# Changing a nanobody against a Sphingomonas OmpR/PhoB-type domain-containing protein

The target was an OmpR/PhoB-type domain-containing protein from Sphingomonas.

Target sequence: MASSAFFGERPGARWRPVIDCRTAIARRGALTLMDDPIEILRHGVPMGLSPTETALIALLVRRGRATQGEIAALFADVGSSAAHLSVNIFRIRRKFAAAGAPDPVEVLRGWGLRLRVEPDARGSTSLWIGGSGDIAAGMTR

Starting nanobody, numbered sequentially rather than by an antibody scheme: QVQLVESGGGLVQAEGSLRLSCLVSGDVFGIAYMGWYRQAPGKQREFVARINIDGDTEYADSVRGRFTISKDNSKKTLYLQMGSLQPEDTAVYYCRLLAARVYWGQGTQVTVSS

Predicted starting complex, target first:
Amino acid sequence: MASSAFFGERPGARWRPVIDCRTAIARRGALTLMDDPIEILRHGVPMGLSPTETALIALLVRRGRATQGEIAALFADVGSSAAHLSVNIFRIRRKFAAAGAPDPVEVLRGWGLRLRVEPDARGSTSLWIGGSGDIAAGMTR
Amino acid sequence: QVQLVESGGGLVQAEGSLRLSCLVSGDVFGIAYMGWYRQAPGKQREFVARINIDGDTEYADSVRGRFTISKDNSKKTLYLQMGSLQPEDTAVYYCRLLAARVYWGQGTQVTVSS
Repeated sequence: MASSAFFGERPGARWRPVIDCRTAIARRGALTLMDDPIEILRHGVPMGLSPTETALIALLVRRGRATQGEIAALFADVGSSAAHLSVNIFRIRRKFAAAGAPDPVEVLRGWGLRLRVEPDARGSTSLWIGGSGDIAAGMTR
Repeated sequence: QVQLVESGGGLVQAEGSLRLSCLVSGDVFGIAYMGWYRQAPGKQREFVARINIDGDTEYADSVRGRFTISKDNSKKTLYLQMGSLQPEDTAVYYCRLLAARVYWGQGTQVTVSS
């Protein structure tokens, strides 16, 4: 059995009062994709996204954009369907609005989604990575 | 269903080399953020190397310059080329994949003798 430390979550925890400073997987503007557990932070604060919502935002943070085919593969992997994309976007937008955050999702008609990047504390808004990586962890070094 | 199958581990002398492979089944390779982790006896699992969808790589300081992560999209395989191996590199090495969720391989033992 793999140890619980390697599955990216602590059993039974609903509460994260202190942000873990463990390795970020990626960062784009105000958003950070954390590991262990996998979660999205905004300005260091957990966004409280569901597993599917987290997967979608995590893909956008890692790539900046996601094609319809990539989104379909993502939803299939979580055991859902791309038919649920709109409701997941709605839920994401509601949670961001409740946090006082700008809408993080731009729909590119006929193509897919793009991350609408809120600037970080330095004003960085790198949005597009166009086949090149812009990994927050690498950029902070 | 996604499965990760590691291979290439074994016993090697110090200063030697090994190449680990991780074969990924399923249709997630194209959206995957992948990496290698290792766990020595009595220690917590630690990050070794990772590669994002677009090919950008990152390494733990302890392996930078000695290990190289790469992938072959057509073979759906992640690699770790390990050079200049030292006894402290002895561990079980795990392939890890993040798509919508996290997947782990079963691990492959690497033992470096002096």

All structures and binding effects here were predicted by computation, not measured in experiments.

## Leucine in place of Tyr33

The binder's Tyr33, in the CDR1 loop, lay against target Ile25 and Arg62 and hydrogen-bonded to the Ile25 backbone. With leucine there, the candidate was predicted to bind better and became the running best. Leucine kept both neighbors without the hydrogen bond, and binder Arg50 also reached Ile25. A smaller hydrophobic side chain apparently fitted well enough to make that bond dispensable.

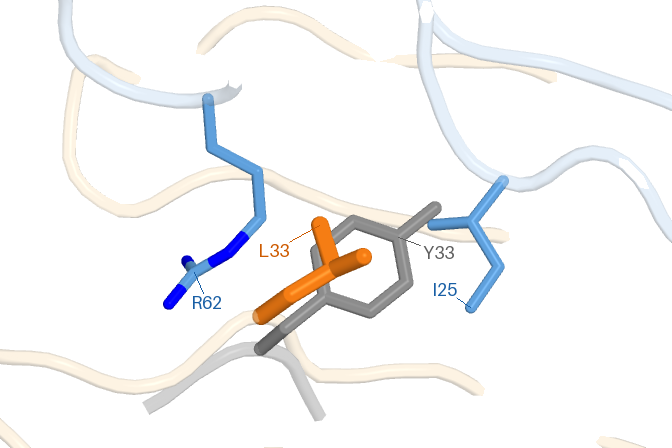
Leucine in place of Tyr33 near target Ile25 and Arg62, with the old side chain gray, the new one orange and target residues blue. These views use one predicted model apiece and draw its polar contacts as dashes; some don't hold up in repeat predictions, and the text doesn't count them.

## Proline in place of Glu58, histidine in place of Tyr103

Binder Glu58, in CDR2, touched target Ile129 and sat near target Asp134, while Tyr103, in CDR3, hydrogen-bonded to target Asp77. The candidate ranked higher, and both changes were carried forward.

In a shifted pose, proline met target Gly131 and histidine kept the Asp77 bond. Binder Gly30 gained a backbone hydrogen bond to target Arg63, although binder Phe47, Arg50 and Asn52 lost contacts. Relieving repulsion between the two acidic residues may have contributed, but neither change was tried alone.

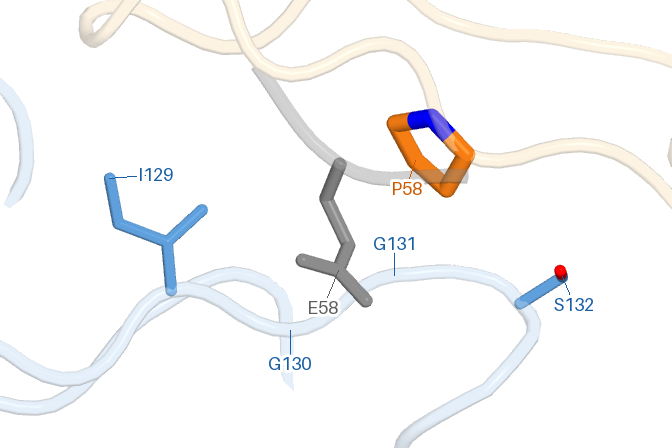
Proline in place of Glu58, beside target Ile129 through Ser132.

## Glutamate in place of Val102

In CDR3, binder Val102 rested on target Ile38. Glutamate reduced predicted binding, so valine stayed. The Ile38 contact disappeared, the new carboxylate lay near target Asp35, and binder Leu33 left target Arg62. The likely cost was trading hydrophobic packing for charge repulsion.

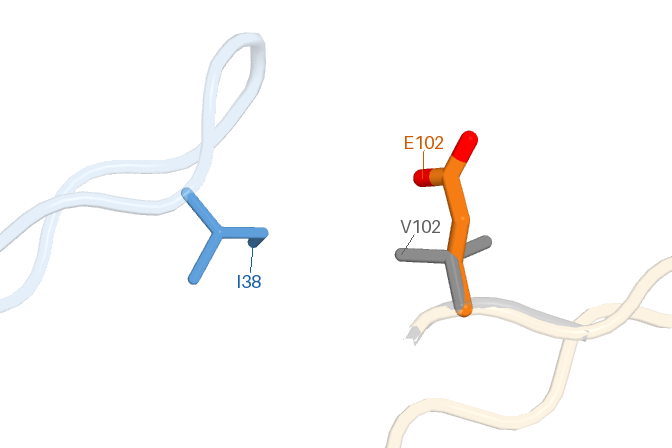
Glutamate in place of Val102, with target Ile38.

## Methionine in place of Leu98

Leu98, also in the binder's CDR3, touched the same target Ile38. Predicted binding was essentially unchanged with methionine, and leucine was retained. Methionine reached both Ile38 and target Ile25, while binder Leu33 lost target Arg62. The site seemed to tolerate a flexible hydrophobic residue of similar size.

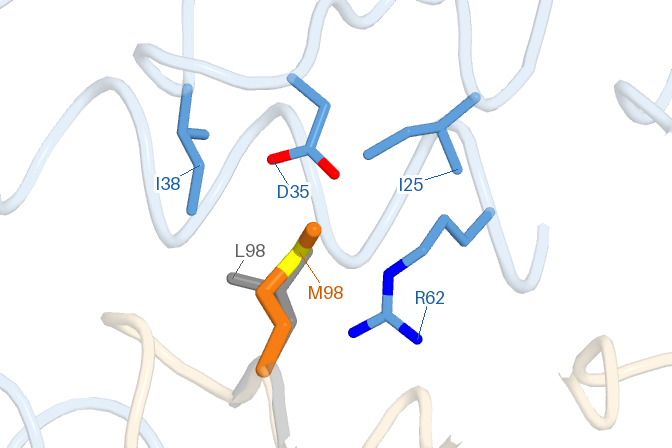
Methionine in place of Leu98, among target Ile25, Asp35, Ile38 and Arg62.

## Glutamate in place of Leu33

The binder's Leu33 contacted target Ile25 and Arg62. Putting glutamate there brought a predicted loss, and the change was dropped. Glutamate still touched Arg62, without a salt bridge, but lost Ile25. A nearby positive charge probably could not repay the cost of partly burying a carboxylate.

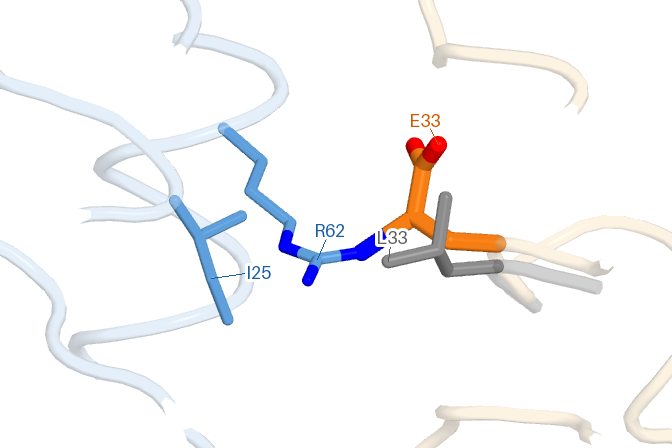
Glutamate in place of Leu33, beside target Ile25 and Arg62.

## Glutamate in place of Pro58, phenylalanine in place of Ala99

Binder Pro58 sat against target Gly131, and Ala99, in CDR3, only grazed target Arg62, Leu74 and Asp77. This candidate ranked lower and was set aside.

Glutamate touched target Gly130, and the ring spread across target Leu59, Ala73, Leu74 and Asp77. However, the pose moved, and binder Val28, Gly30 and Ile31 lost contacts. The ring may have displaced CDR1, though the restored negative charge could also have mattered.

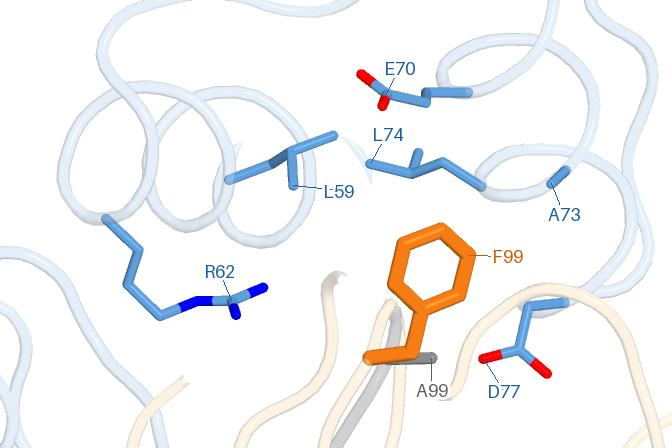
Phenylalanine in place of Ala99, near target Leu59, Ala73, Leu74 and Asp77.

## Leucine in place of both Ile31 and Ala100

Binder Ile31, in CDR1, touched target Glu70 and Leu74, and its backbone bonded to target Arg62. Ala100, in CDR3, met target Leu74, Asp77 and Val78, with a backbone hydrogen bond to Asp77. The pair brought a large predicted loss and was discarded.

Leu31 preserved its predecessor's contacts. Leu100 reached further, to target Ala55, Leu56 and Phe75, but both it and binder Arg101 lost hydrogen bonds to Asp77. Extra bulk may have pried the loop off that anchor, although Leu31 could share the blame.

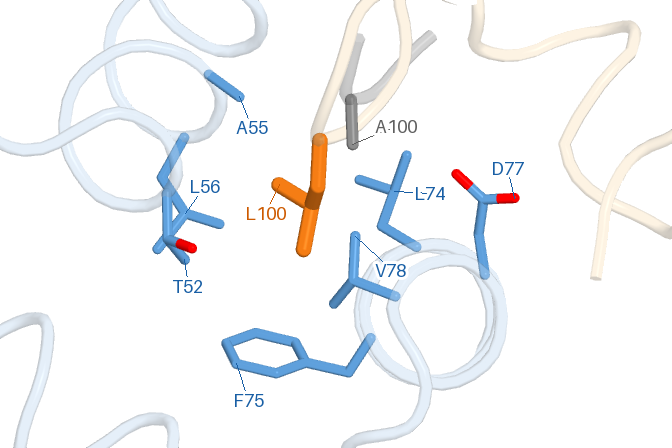
Leucine in place of Ala100, near target Ala55, Leu56, Leu74, Phe75, Asp77 and Val78.

## Glutamine in place of Ile53, glycine in place of Ala100

In CDR2, binder Ile53 leaned on target Arg63, while binder Ala100 still met target Leu74, Asp77 and Val78. Together the changes improved predicted binding, giving a new running best.

Glutamine touched target Arg62 and Arg63 and hydrogen-bonded to the latter. Glycine gave up alanine's packing but kept the backbone bond to Asp77. An amide plausibly suited the arginines better than a hydrocarbon did, and glycine may have eased the loop's fit, but their contributions could not be separated.

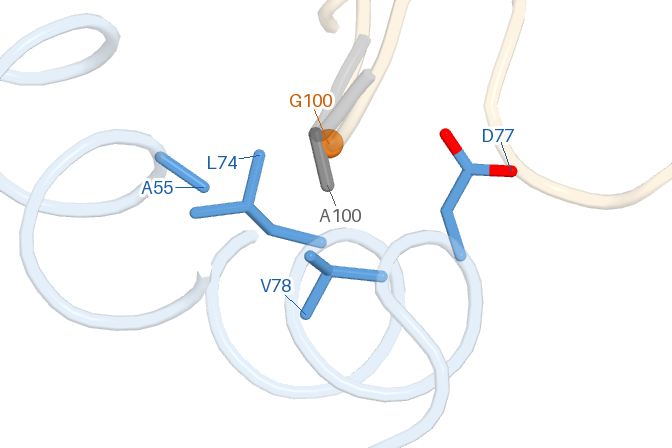
Glycine in place of Ala100, with target Ala55, Leu74, Asp77 and Val78.

## Threonine in place of Ile31, methionine in place of Asp54

Binder Ile31 now lay along Glu70, Ala73 and Leu74 of a target helix, and Asp54, in CDR2, touched target Ile129. These changes were expected to hurt and were not kept.

Threonine contacted target Arg63 and Glu70 but left Ala73 and Leu74. Methionine lost Ile129 and merely brushed target Leu127. Reduced packing at either site could explain the result.

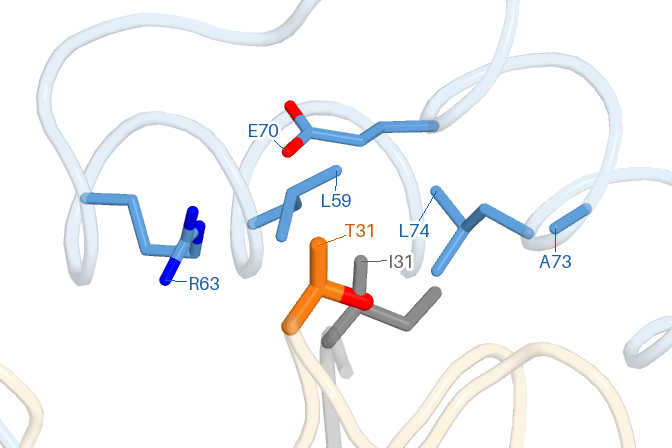
Threonine in place of Ile31, among target Leu59, Arg63, Glu70, Ala73 and Leu74.

## Leucine in place of Ile31, tyrosine in place of His103

Binder Ile31 covered that same helix, while binder His103 hydrogen-bonded to target Asp77. The candidate was predicted to bind far worse, and the running best stood.

Tyrosine kept the Asp77 contacts, but leucine lost target Leu74, and binder Asp54 lost target Ile129. These modest differences did not explain so large a drop. Both candidates containing Leu31 fared badly, hinting that isoleucine's branching mattered, though each carried another change.

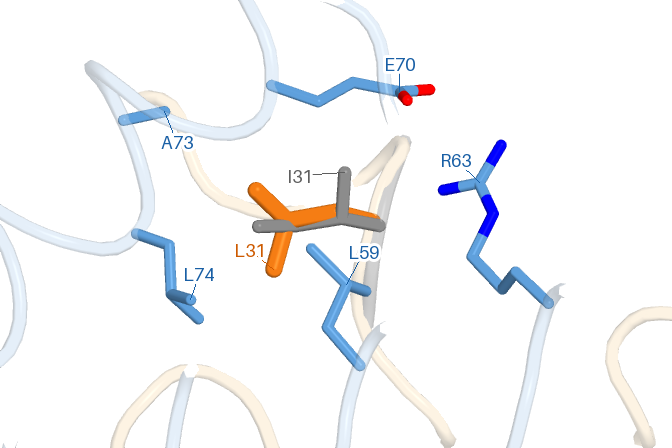
Leucine in place of Ile31, near target Glu70, Ala73 and Leu74.

## Serine in place of Leu98

The binder's Leu98 still rested against target Ile38. Serine ranked lower, so leucine remained. The short polar side chain scarcely reached Ile38, binder Val102 lost that residue too, and binder Gln53 lost its hydrogen bond to target Arg63. New contacts elsewhere apparently could not replace this small hydrophobic cluster.

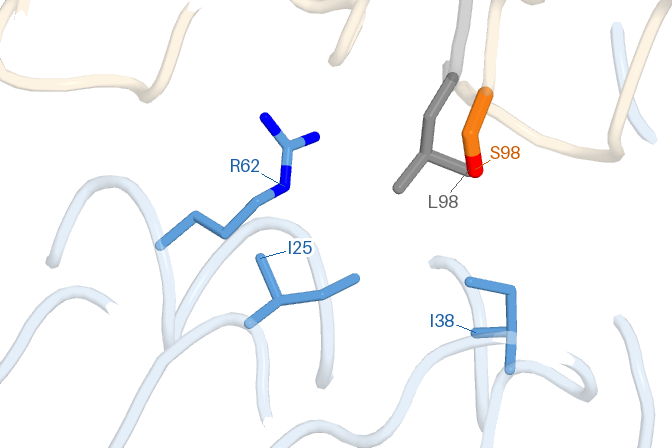
Serine in place of Leu98, with target Ile25, Ile38 and Arg62.

## Arginine in place of Ile31, phenylalanine in place of Val102

Binder Ile31 contacted target Glu70, Ala73 and Leu74, and binder Val102 contacted target Ile38. Predicted binding was sharply reduced, and neither change was adopted.

The pose shifted. Arginine formed a salt bridge with Glu70, but abandoned Ala73 and Leu74 and approached the positive target Arg63. Phenylalanine left Ile38 for target Ile25, Asp35 and Asp36. Repulsion and lost hydrophobic contacts probably outweighed the salt bridge.

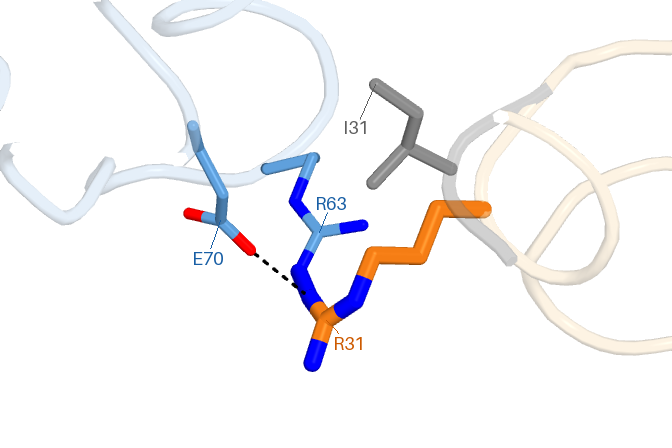
Arginine in place of Ile31 near target Arg63 and Glu70, with the old binder superimposed on the new pose.

## Glutamine in place of Gly30, threonine in place of Asn52

The backbone of binder Gly30, in CDR1, hydrogen-bonded to target Arg63, and Asn52, in CDR2, touched target Ile129. The candidate ranked about level with the running best, which was retained. Both interactions survived amid some rearrangement nearby. Position 30 may have been tolerant because its bond needed no particular side chain.

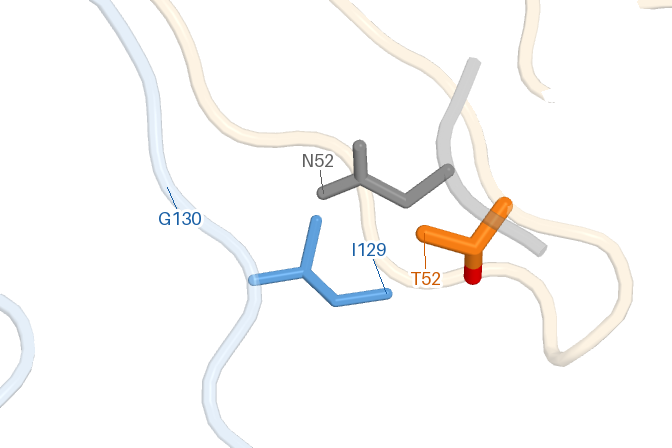
Threonine in place of Asn52, beside target Ile129 and Gly130.

## Histidine in place of Arg96, leucine in place of Gly100

In CDR3, binder Arg96 formed a salt bridge with target Asp35, and the Gly100 backbone bonded to target Asp77. This candidate ranked far lower and was dropped.

Histidine made no stable target contact, although binder Tyr37 picked up a hydrogen bond to Asp35. Leucine again packed widely against the target's helices, and again binder positions 100 and 101 lost their Asp77 bonds. Those polar links and the salt bridge were probably worth more than the added packing.

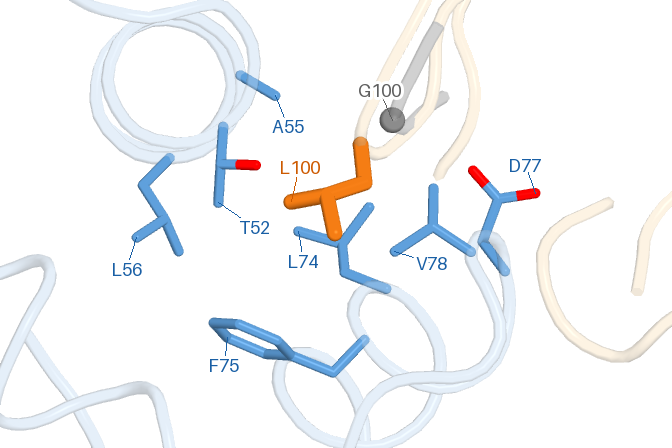
Leucine in place of Gly100, near target Thr52, Ala55, Leu56, Phe75 and Asp77.

## Leucine in place of Tyr59

Binder Tyr59, in CDR2, hydrogen-bonded through its backbone to target Ser132. Leucine left predicted binding about the same and was not carried forward. The bond persisted, suggesting that the aromatic ring contributed little to the interface.

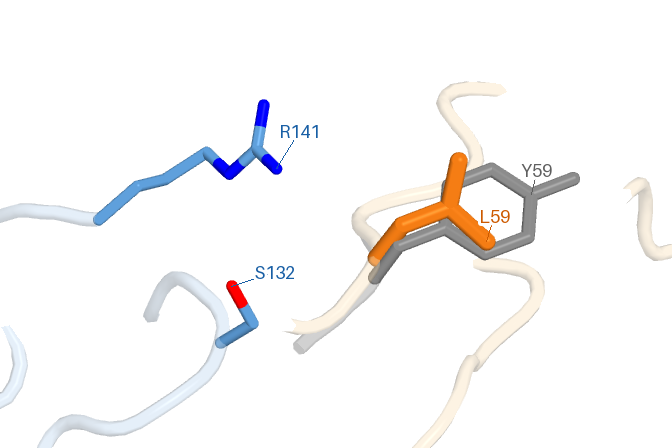
Leucine in place of Tyr59, with target Ser132 and Arg141.

## Proline in place of Ala32, phenylalanine in place of Leu98

Binder Ala32, in CDR1, made only glancing contact with target Arg62, while binder Leu98 sat on target Ile38. The result was a predicted loss, leaving the running best in place.

Proline remained peripheral, and phenylalanine touched target Ile25 and Ile38. As the pose moved, binder Phe29 gained helix contacts while binder Val28 and Ile31 lost some. Either proline's rigidity or the ring's bulk could have repositioned CDR1.

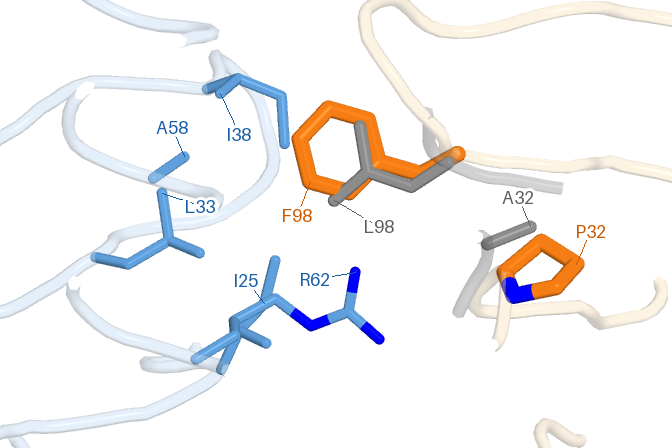
Phenylalanine in place of Leu98 and proline in place of Ala32, near target Ile25, Ile38 and Arg62.

## The resulting design and what the predictions favor

The best design overall carried Leu33, Gln53, Pro58, Gly100 and His103. It ranked far higher than the starting nanobody, and its interface was predicted with confidence.

Final sequence: QVQLVESGGGLVQAEGSLRLSCLVSGDVFGIALMGWYRQAPGKQREFVARINQDGDTPYADSVRGRFTISKDNSKKTLYLQMGSLQPEDTAVYYCRLLAGRVHWGQGTQVTVSS

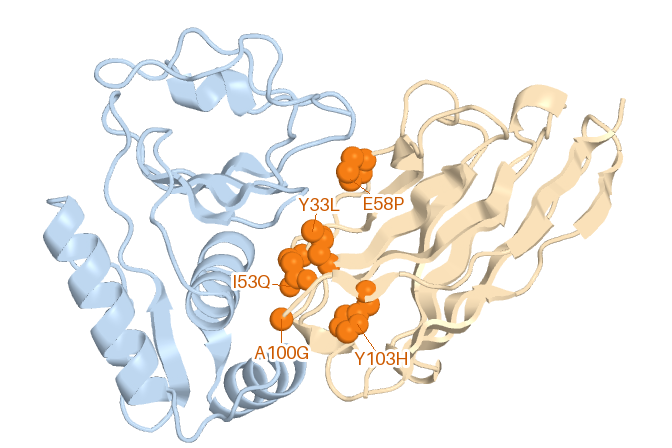
The final complex, with the target pale blue, the binder pale orange and side chains that differ from the start as orange spheres.

Along the target's helices, the predictions favor isoleucine at binder position 31, a modest hydrophobic residue at 33 against target Arg62, and a hydrogen-bonding side chain at 53 for target Arg63. Around target Asp77, they favor a very small residue at binder position 100, intact backbone bonds from 100 and 101, and a hydrogen-bonding residue at 103.

Elsewhere, they favor leucine or methionine at binder position 98 and valine at 102 against target Ile38, arginine at 96 opposite target Asp35, and uncharged proline at 58 beside the target's glycine-rich loop. Of these preferences, only those at 33, 98 and 102 rest on single changes.

The predictions disfavor glutamate at binder positions 33 and 102, a small polar residue at 98, and bulk at 99 or 100 that adds contacts at the expense of existing backbone hydrogen bonds.